Scientist: The target is a putative microtubule associated complex from Nematocera.

Target sequence: MTGVESVKKVANYMKVNPGKLSYNFENIVTRQVPKTNESVVGYSAILQMLAKESKNELITNGLKDIETRCQISQWIDYSVQFAEPASKDKHVHHTLLRELNSYLETRSYLVNQSLTLADLAVFYAIQESMLLLQISDKENYLNLSRWFNHIQQTKAIRQDDSLINFSTLTLIGWATGTHI

Starting binder: HDDEDDELLEYLLKRVEKMMEEVKKDKKPISFLSRILFKLLAQRVLKGVFDSGDEGDLFDDFRHNILYSPDFDYDSLEKIRKIVKDLLKRRRR

In silico complex, binder last:
């Protein structure tokens, strides 16, 4: 999801007032900034505005240098323009998951070595797709499954959503590593 | 902000040169994810710079002819590197 519901979840995590959220005539998420008449259109623009308003040190530390901001920004754009549409398309769905899985082979987070807005944006963008995965698909995407499972354990990020079960992957990882 | 645009252009230059080096060193095609992430970065940085200079039509030409070319490859990276270097040179004057 890369709309009103995802913006609300990100704002809740950041402890920022989301303002009034709606969709404009083009079905693009729009934020009316609290206590002003200004409106901001677009998921990426809204998330980056919320990040600037955040008092969460993990989020604000990610904004301190240009390289990190650029990487976060490209991942947010990725989440809206490619990840969320691809997660809903049966013809490209596995290509999305395979590419993310490969990227995460040597990484615990998408940017640097700590949680950033990039992880939140991609997590919410693919969340529905991950909910529907079969066990065999979870096995095929072990690095992605590890990353997703790690992120969802943070209650402030998962909020009211259900935990997706990855417990069988621990057993599978043990079996494949122990007897080779 | 002019200073931030220069920092963004310098970062984009660093990124394109790193990708060019990796393609030559590894002799492998650019991965799908790497292409997407780089295109998104280049689009955001260059659109901002071209809009500041009132050159939105030049950005549209760049976007269609280079950035979203179906044959995006090493030559595409060289063209982007040249554009970024020319922009940095022009802005220092």
């Amino acid at each position: 999801m890369t709309g009103v519901e995802s913006v609300k979840k990100v704002a809740n995590y950041m402890k920022v007032n989301p303002g009034k959220l709606s969709y404009n005539f083009e079905n693009i998420v729009t934020r009316q900034v609290p206590k002003t008449n200004e409106s901001v259109v677009g998921y990426s623009a809204i998330l980056q505005m919320l990040a600037k308003e955040s008092k969460n040190e993990l989020i604000t530390n990610g904004l301190k240098d240009i390289e990190t901001r650029c990487q976060i920004s490209q991942w947010i754009d990725y989440s809206v323009q490619f990840a969320e549409p691809a997660s809903k398309d049966k013809h490209v769905h596995h290509t999305l998951l395979r590419e993310l899985n490969s990227y995460l082979e040597t990484r615990s987070y998408l940017v640097n070595q700590s949680l950033t807005l990039a992880d939140l944006a991609v997590f919410y963008a693919i969340q529905e797709s991950m909910l529907l995965l079969q066990i065999s698909d979870k096995e095929n995407y072990l690095n992605l499954s590890r990353w997703f499972n790690h992120i969802q354990q943070t209650k402030a990020i998962r909020q009211d959503d259900s935990l997706i079960n990855f417990s069988t992957l621990t057993l599978i990882g043990w079996a494949t590593g122990t007897h080779i | 902000h002019d200073d931030e645009d220069d920092e963004l252009l310098e970062y984009l230059l660093k990124r394109v040169e790193k990708m060019m080096e990796e393609v030559k060193k590894d002799k492998k095609p650019i991965s799908f994810l790497s292409r997407i992430l780089f295109k998104l970065l280049a689009q955001r940085v260059l659109k901002g710079v071209f809009d500041s200079g009132d050159e939105g039509d030049l950005f549209d030409d760049f976007r269609h002819n280079i950035l979203y070319s179906p044959d995006f490859d090493y030559d595409s990276l060289e063209k982007i590197r040249k554009i970024v270097k020319d922009l940095l040179k022009r802005r220092r004057r």

Colleague: All structures here are modeled, so every effect on binding is a prediction, not a measurement.

Scientist: What does E4->D + L40->F + R44->Q do to the binder?

Colleague: It is predicted to bind far worse. On helix 1, the shorter D4 loses the salt bridge to target R69. On helix 2, Q44 keeps a hydrogen bond to target S73 but loses the one to S44 and, being neutral, the salt bridge to D77. F40 trades target F82 for Q81. Any of these could contribute.

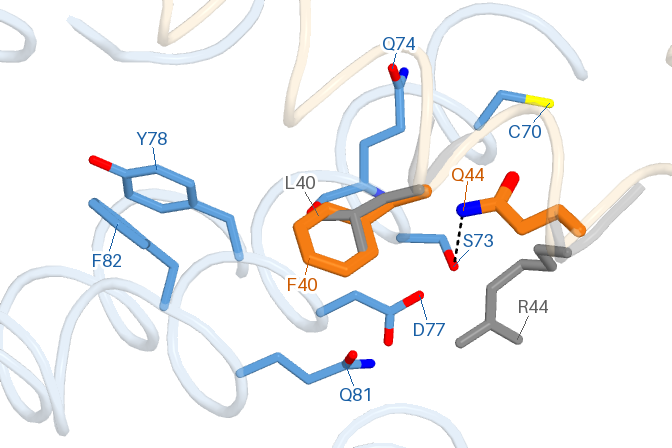
L40->F and R44->Q near target S73, D77, Y78 and Q81, with old side chains gray, new ones orange and target residues blue. Each close-up shows one of several predicted models, with close polar atoms joined by dashes; the text goes by what most predictions agree on, which may be fewer bonds.

Scientist: And R15->Q + F32->V + L33->Y?

Colleague: That design scores far below the baseline, still the starting binder. Q15 loses the hydrogen bond to target Q74, and V32 leaves T95 for Y78 and F82. Y33 hydrogen-bonds to target Q74 and W75, but the binder shifts, perhaps because tyrosine is too bulky for leucine's place.

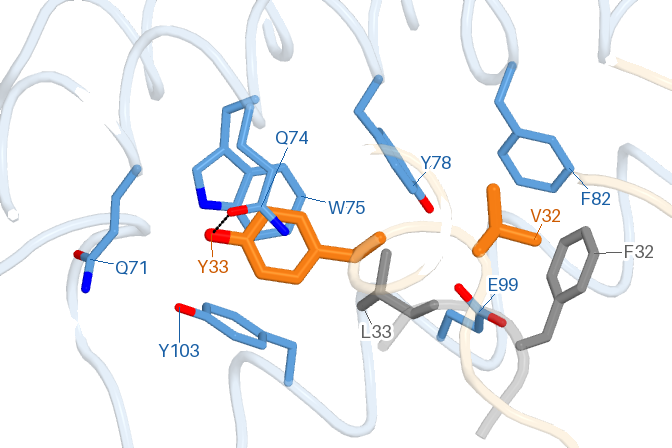
L33->Y and F32->V beside target Q74, W75, Y78 and E99.

Scientist: How about E4->D + K14->H + R44->N?

Colleague: It underperforms in silico. D4 lets go of target R69, H14 loses a faint contact with E67, and N44 only grazes S73. The shorter side chains probably cannot reach their old partners.

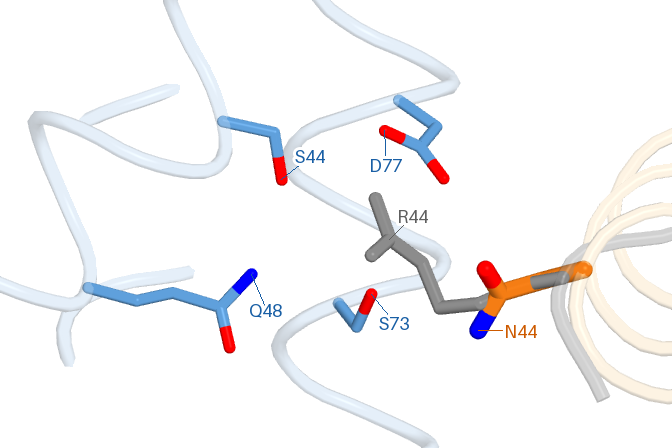
R44->N near target S44, S73 and D77.

Scientist: What about R15->Y + L33->I + L37->M?

Colleague: Predicted binding is about unchanged. I33 and M37 still lie against target W75 and Y78, suggesting that these aromatics accept other aliphatic partners. Y15 rests on target Q74 instead of hydrogen-bonding, and binder E7 replaces E4 in pairing with target R69. The baseline stays.

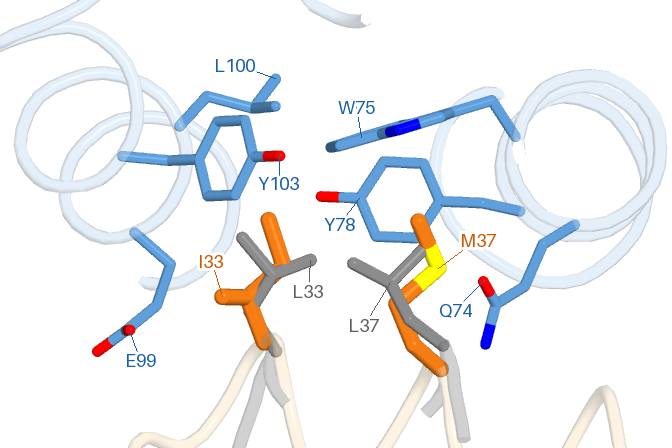
L33->I and L37->M against target Q74, W75, Y78 and Y103.

Scientist: And K24->E + F32->H?

Colleague: This design is predicted to bind better and becomes the baseline. F32 lay against target T95 and E99, whereas H32 hydrogen-bonds to E99. A polar donor plausibly suits that carboxylate, though hydrogen bonds from binder L33, L37 and R44 drop out. Position 24 has no stable target contact either way, but its charge reversal could also matter.

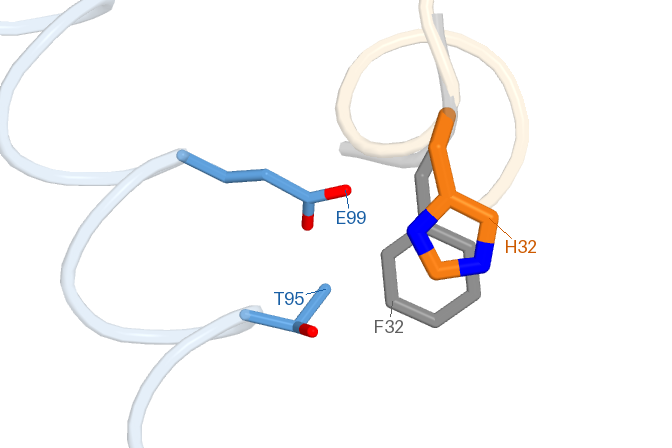
F32->H beside target T95 and E99.

Scientist: What happens with L8->M + H32->L + S69->A?

Colleague: It scores level with the baseline and is not kept. Position 8 moves from target I66 to C70, and loop position 69 stays out of contact. L32 touches target E99 without its side chain hydrogen-bonding, but backbone bonds from binder L33 and L37 return, possibly compensating.

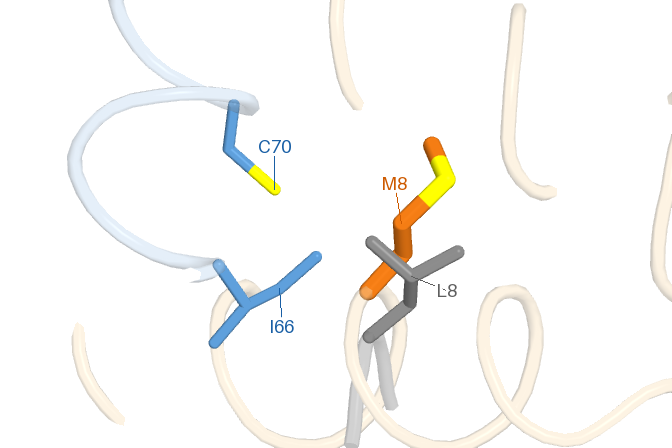
L8->M near target I66 and C70.

Scientist: And E7->I + L33->P?

Colleague: It is a far poorer predicted binder, with no reliable placement on the target. In the baseline, E7 touches target I66, and L33 nestles among W75, Y78, E99 and Y103. Proline lacks a backbone NH and may distort helix 2, though its effect is not isolated.

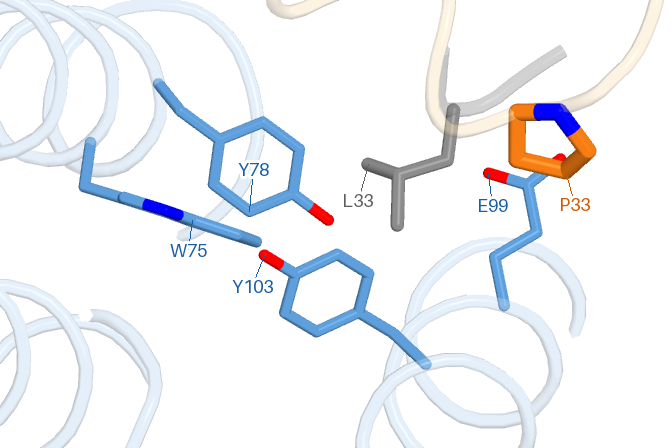
L33->P laid onto the baseline's pose, near target W75, Y78, E99 and Y103.

Scientist: How does Y11->L + L41->K fare?

Colleague: It is predicted to bind much more weakly. Y11 spans target E67 and C70, while L11 keeps only E67. K41 touches target C70 and Q74, bringing charge where leucine was nonpolar. Binder K14 and R15 also lose their bonds to target E67 and Q74. The missing ring and the added charge are both suspects.

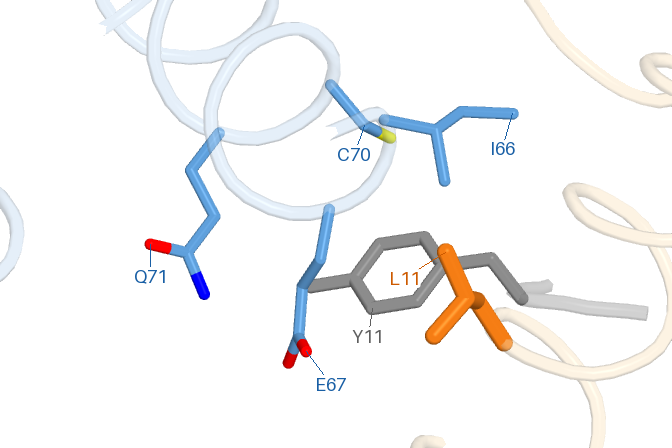
Y11->L near target E67 and C70.

Scientist: What about R15->Q + H32->R + G53->L?

Colleague: It outperforms the baseline in silico and replaces it. R32 turns histidine's hydrogen bond with target E99 into a salt bridge and also reaches T95, a plausible source of the gain. Q15 gives up target Q74, so that bond looks dispensable. L53 makes no lasting target contact, but might steady helix 2 better than glycine.

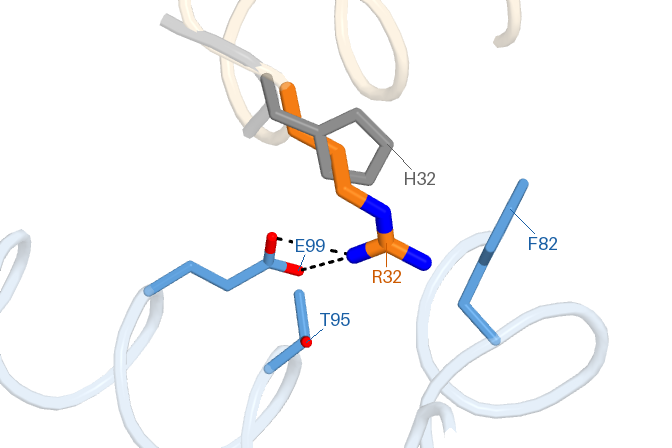
H32->R beside target T95 and E99.

Scientist: And Y11->I + I36->Y?

Colleague: The design scores below the new baseline. I11 keeps target E67 and C70 and adds I66, but Y36 holds only F82, losing Y78. Binder E4 and R32 also part from target R69 and T95. Isoleucine may fit the aromatic pair better, though losing the ring at 11 could matter too.

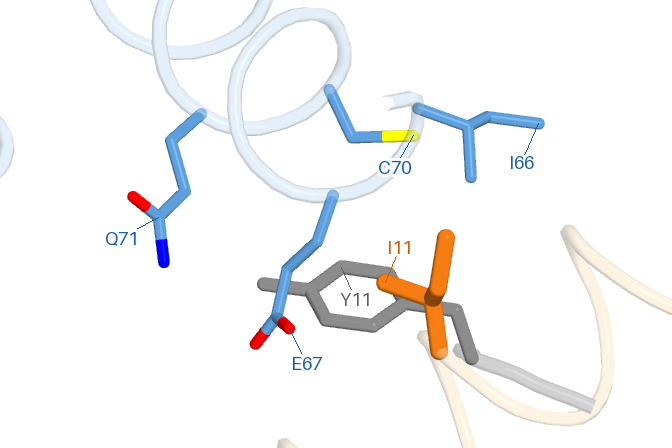
Y11->I near target I66, E67 and C70.

Scientist: What comes of E7->A + Y11->L + L40->A?

Colleague: Predicted binding is much worse. A7 and L11 keep their target partners, but A40 loses Y78 and touches only D77. All three side chains shrink, so they probably bury less surface.

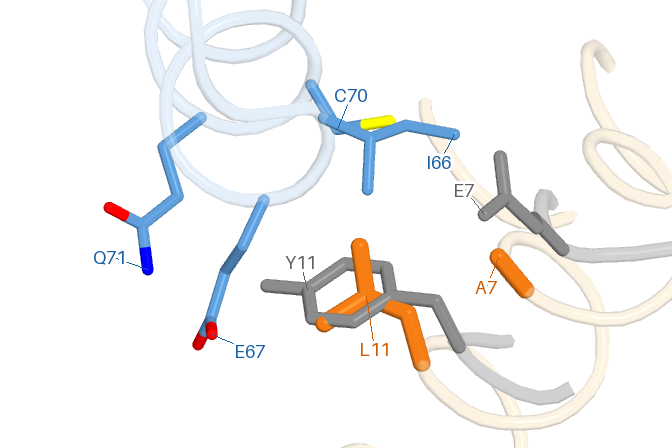
Y11->L and E7->A near target I66, E67 and C70.

Scientist: And E7->K + L8->M?

Colleague: It performs much like the baseline in silico. Both positions still touch target I66. Tolerance of the charge reversal suggests that position 7 contributes through its carbon chain, if at all.

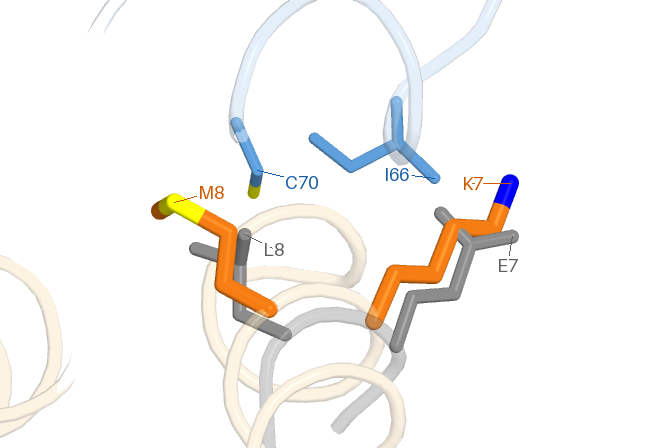
L8->M and E7->K near target I66 and C70.

Scientist: How about D6->M + G48->M?

Colleague: There is no real change in predicted binding. Neither position has a steady hold on the target, before or after, so the added nonpolar surface likely goes unused.

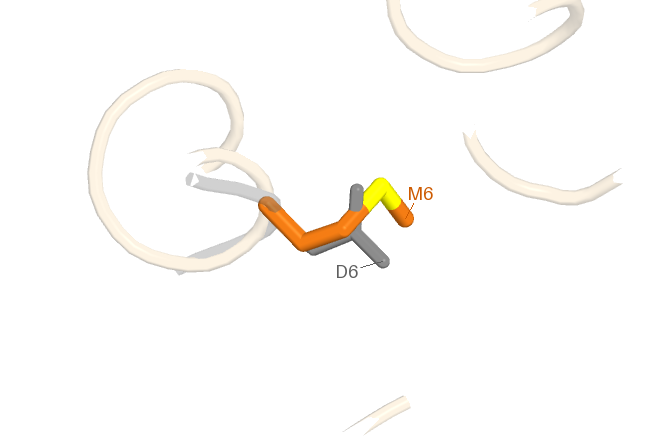
D6->M, with no target residue close enough to draw.

Scientist: And L8->M + F38->M?

Colleague: It scores about the same as the baseline. M8 adds target C70 to I66 without evident benefit, and position 38 only brushes Q74 with either side chain.

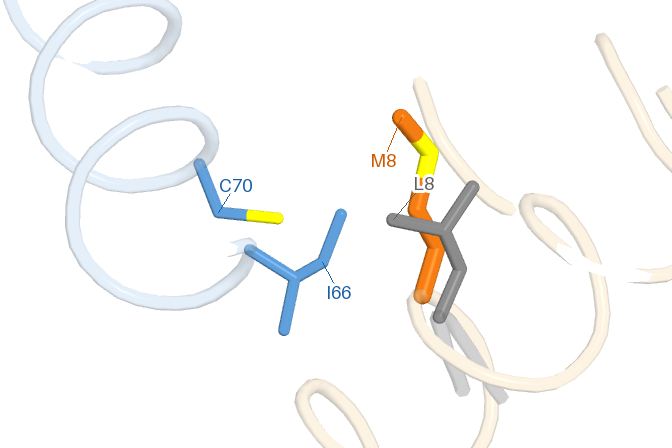
L8->M beside target I66 and C70.

Scientist: What does I36->V + R44->M do?

Colleague: It is predicted to bind about as well as the baseline. V36 retains target Y78 and F82. M44 exchanges the S73 hydrogen bond and D77 salt bridge for nonpolar contact with target C70. So arginine does not appear essential, and its loss alone may not explain the earlier drops.

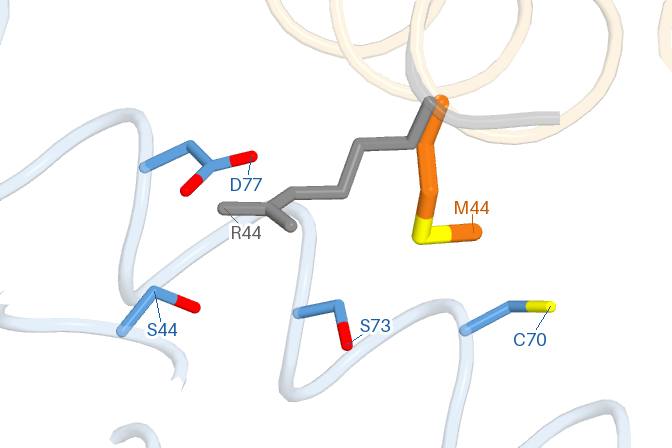
R44->M near target C70, S73 and D77.

Scientist: Which design is best overall?

Colleague: The one carrying R15->Q + K24->E + F32->R + G53->L, which is predicted to bind more tightly than the start.

Final binder: HDDEDDELLEYLLKQVEKMMEEVEKDKKPISRLSRILFKLLAQRVLKGVFDSLDEGDLFDDFRHNILYSPDFDYDSLEKIRKIVKDLLKRRRR

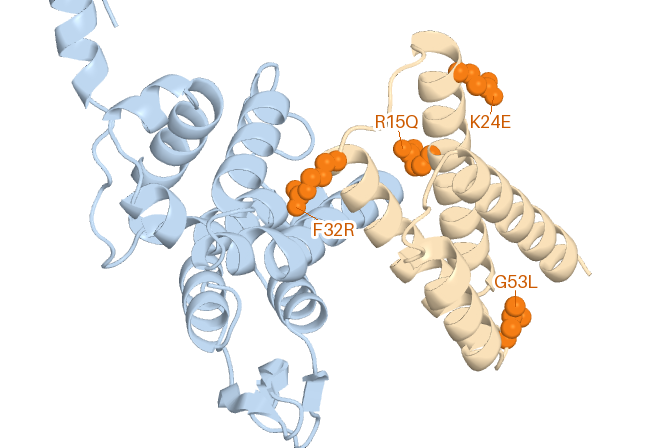
The final complex, with the target pale blue, the binder pale orange and side chains that differ from the start as orange spheres.

Scientist: What does this target want from a binder?

Colleague: The predictions favor aliphatic side chains at binder positions 33, 36, 37 and 40, covering the target's aromatic patch of W75, Y78, F82 and Y103. They favor arginine at 32, facing target E99, and keeping Y11 and L41 against target C70. Position 44 takes arginine toward target D77 or methionine toward C70, while 7, 8 and 15 are permissive.

Designs fare worse in silico with proline or tyrosine at 33, tyrosine at 36, alanine or phenylalanine at 40, lysine at 41, leucine or isoleucine at 11, or aspartate at 4 paired with an amide at 44. All came with other edits, so these cautions are inferences.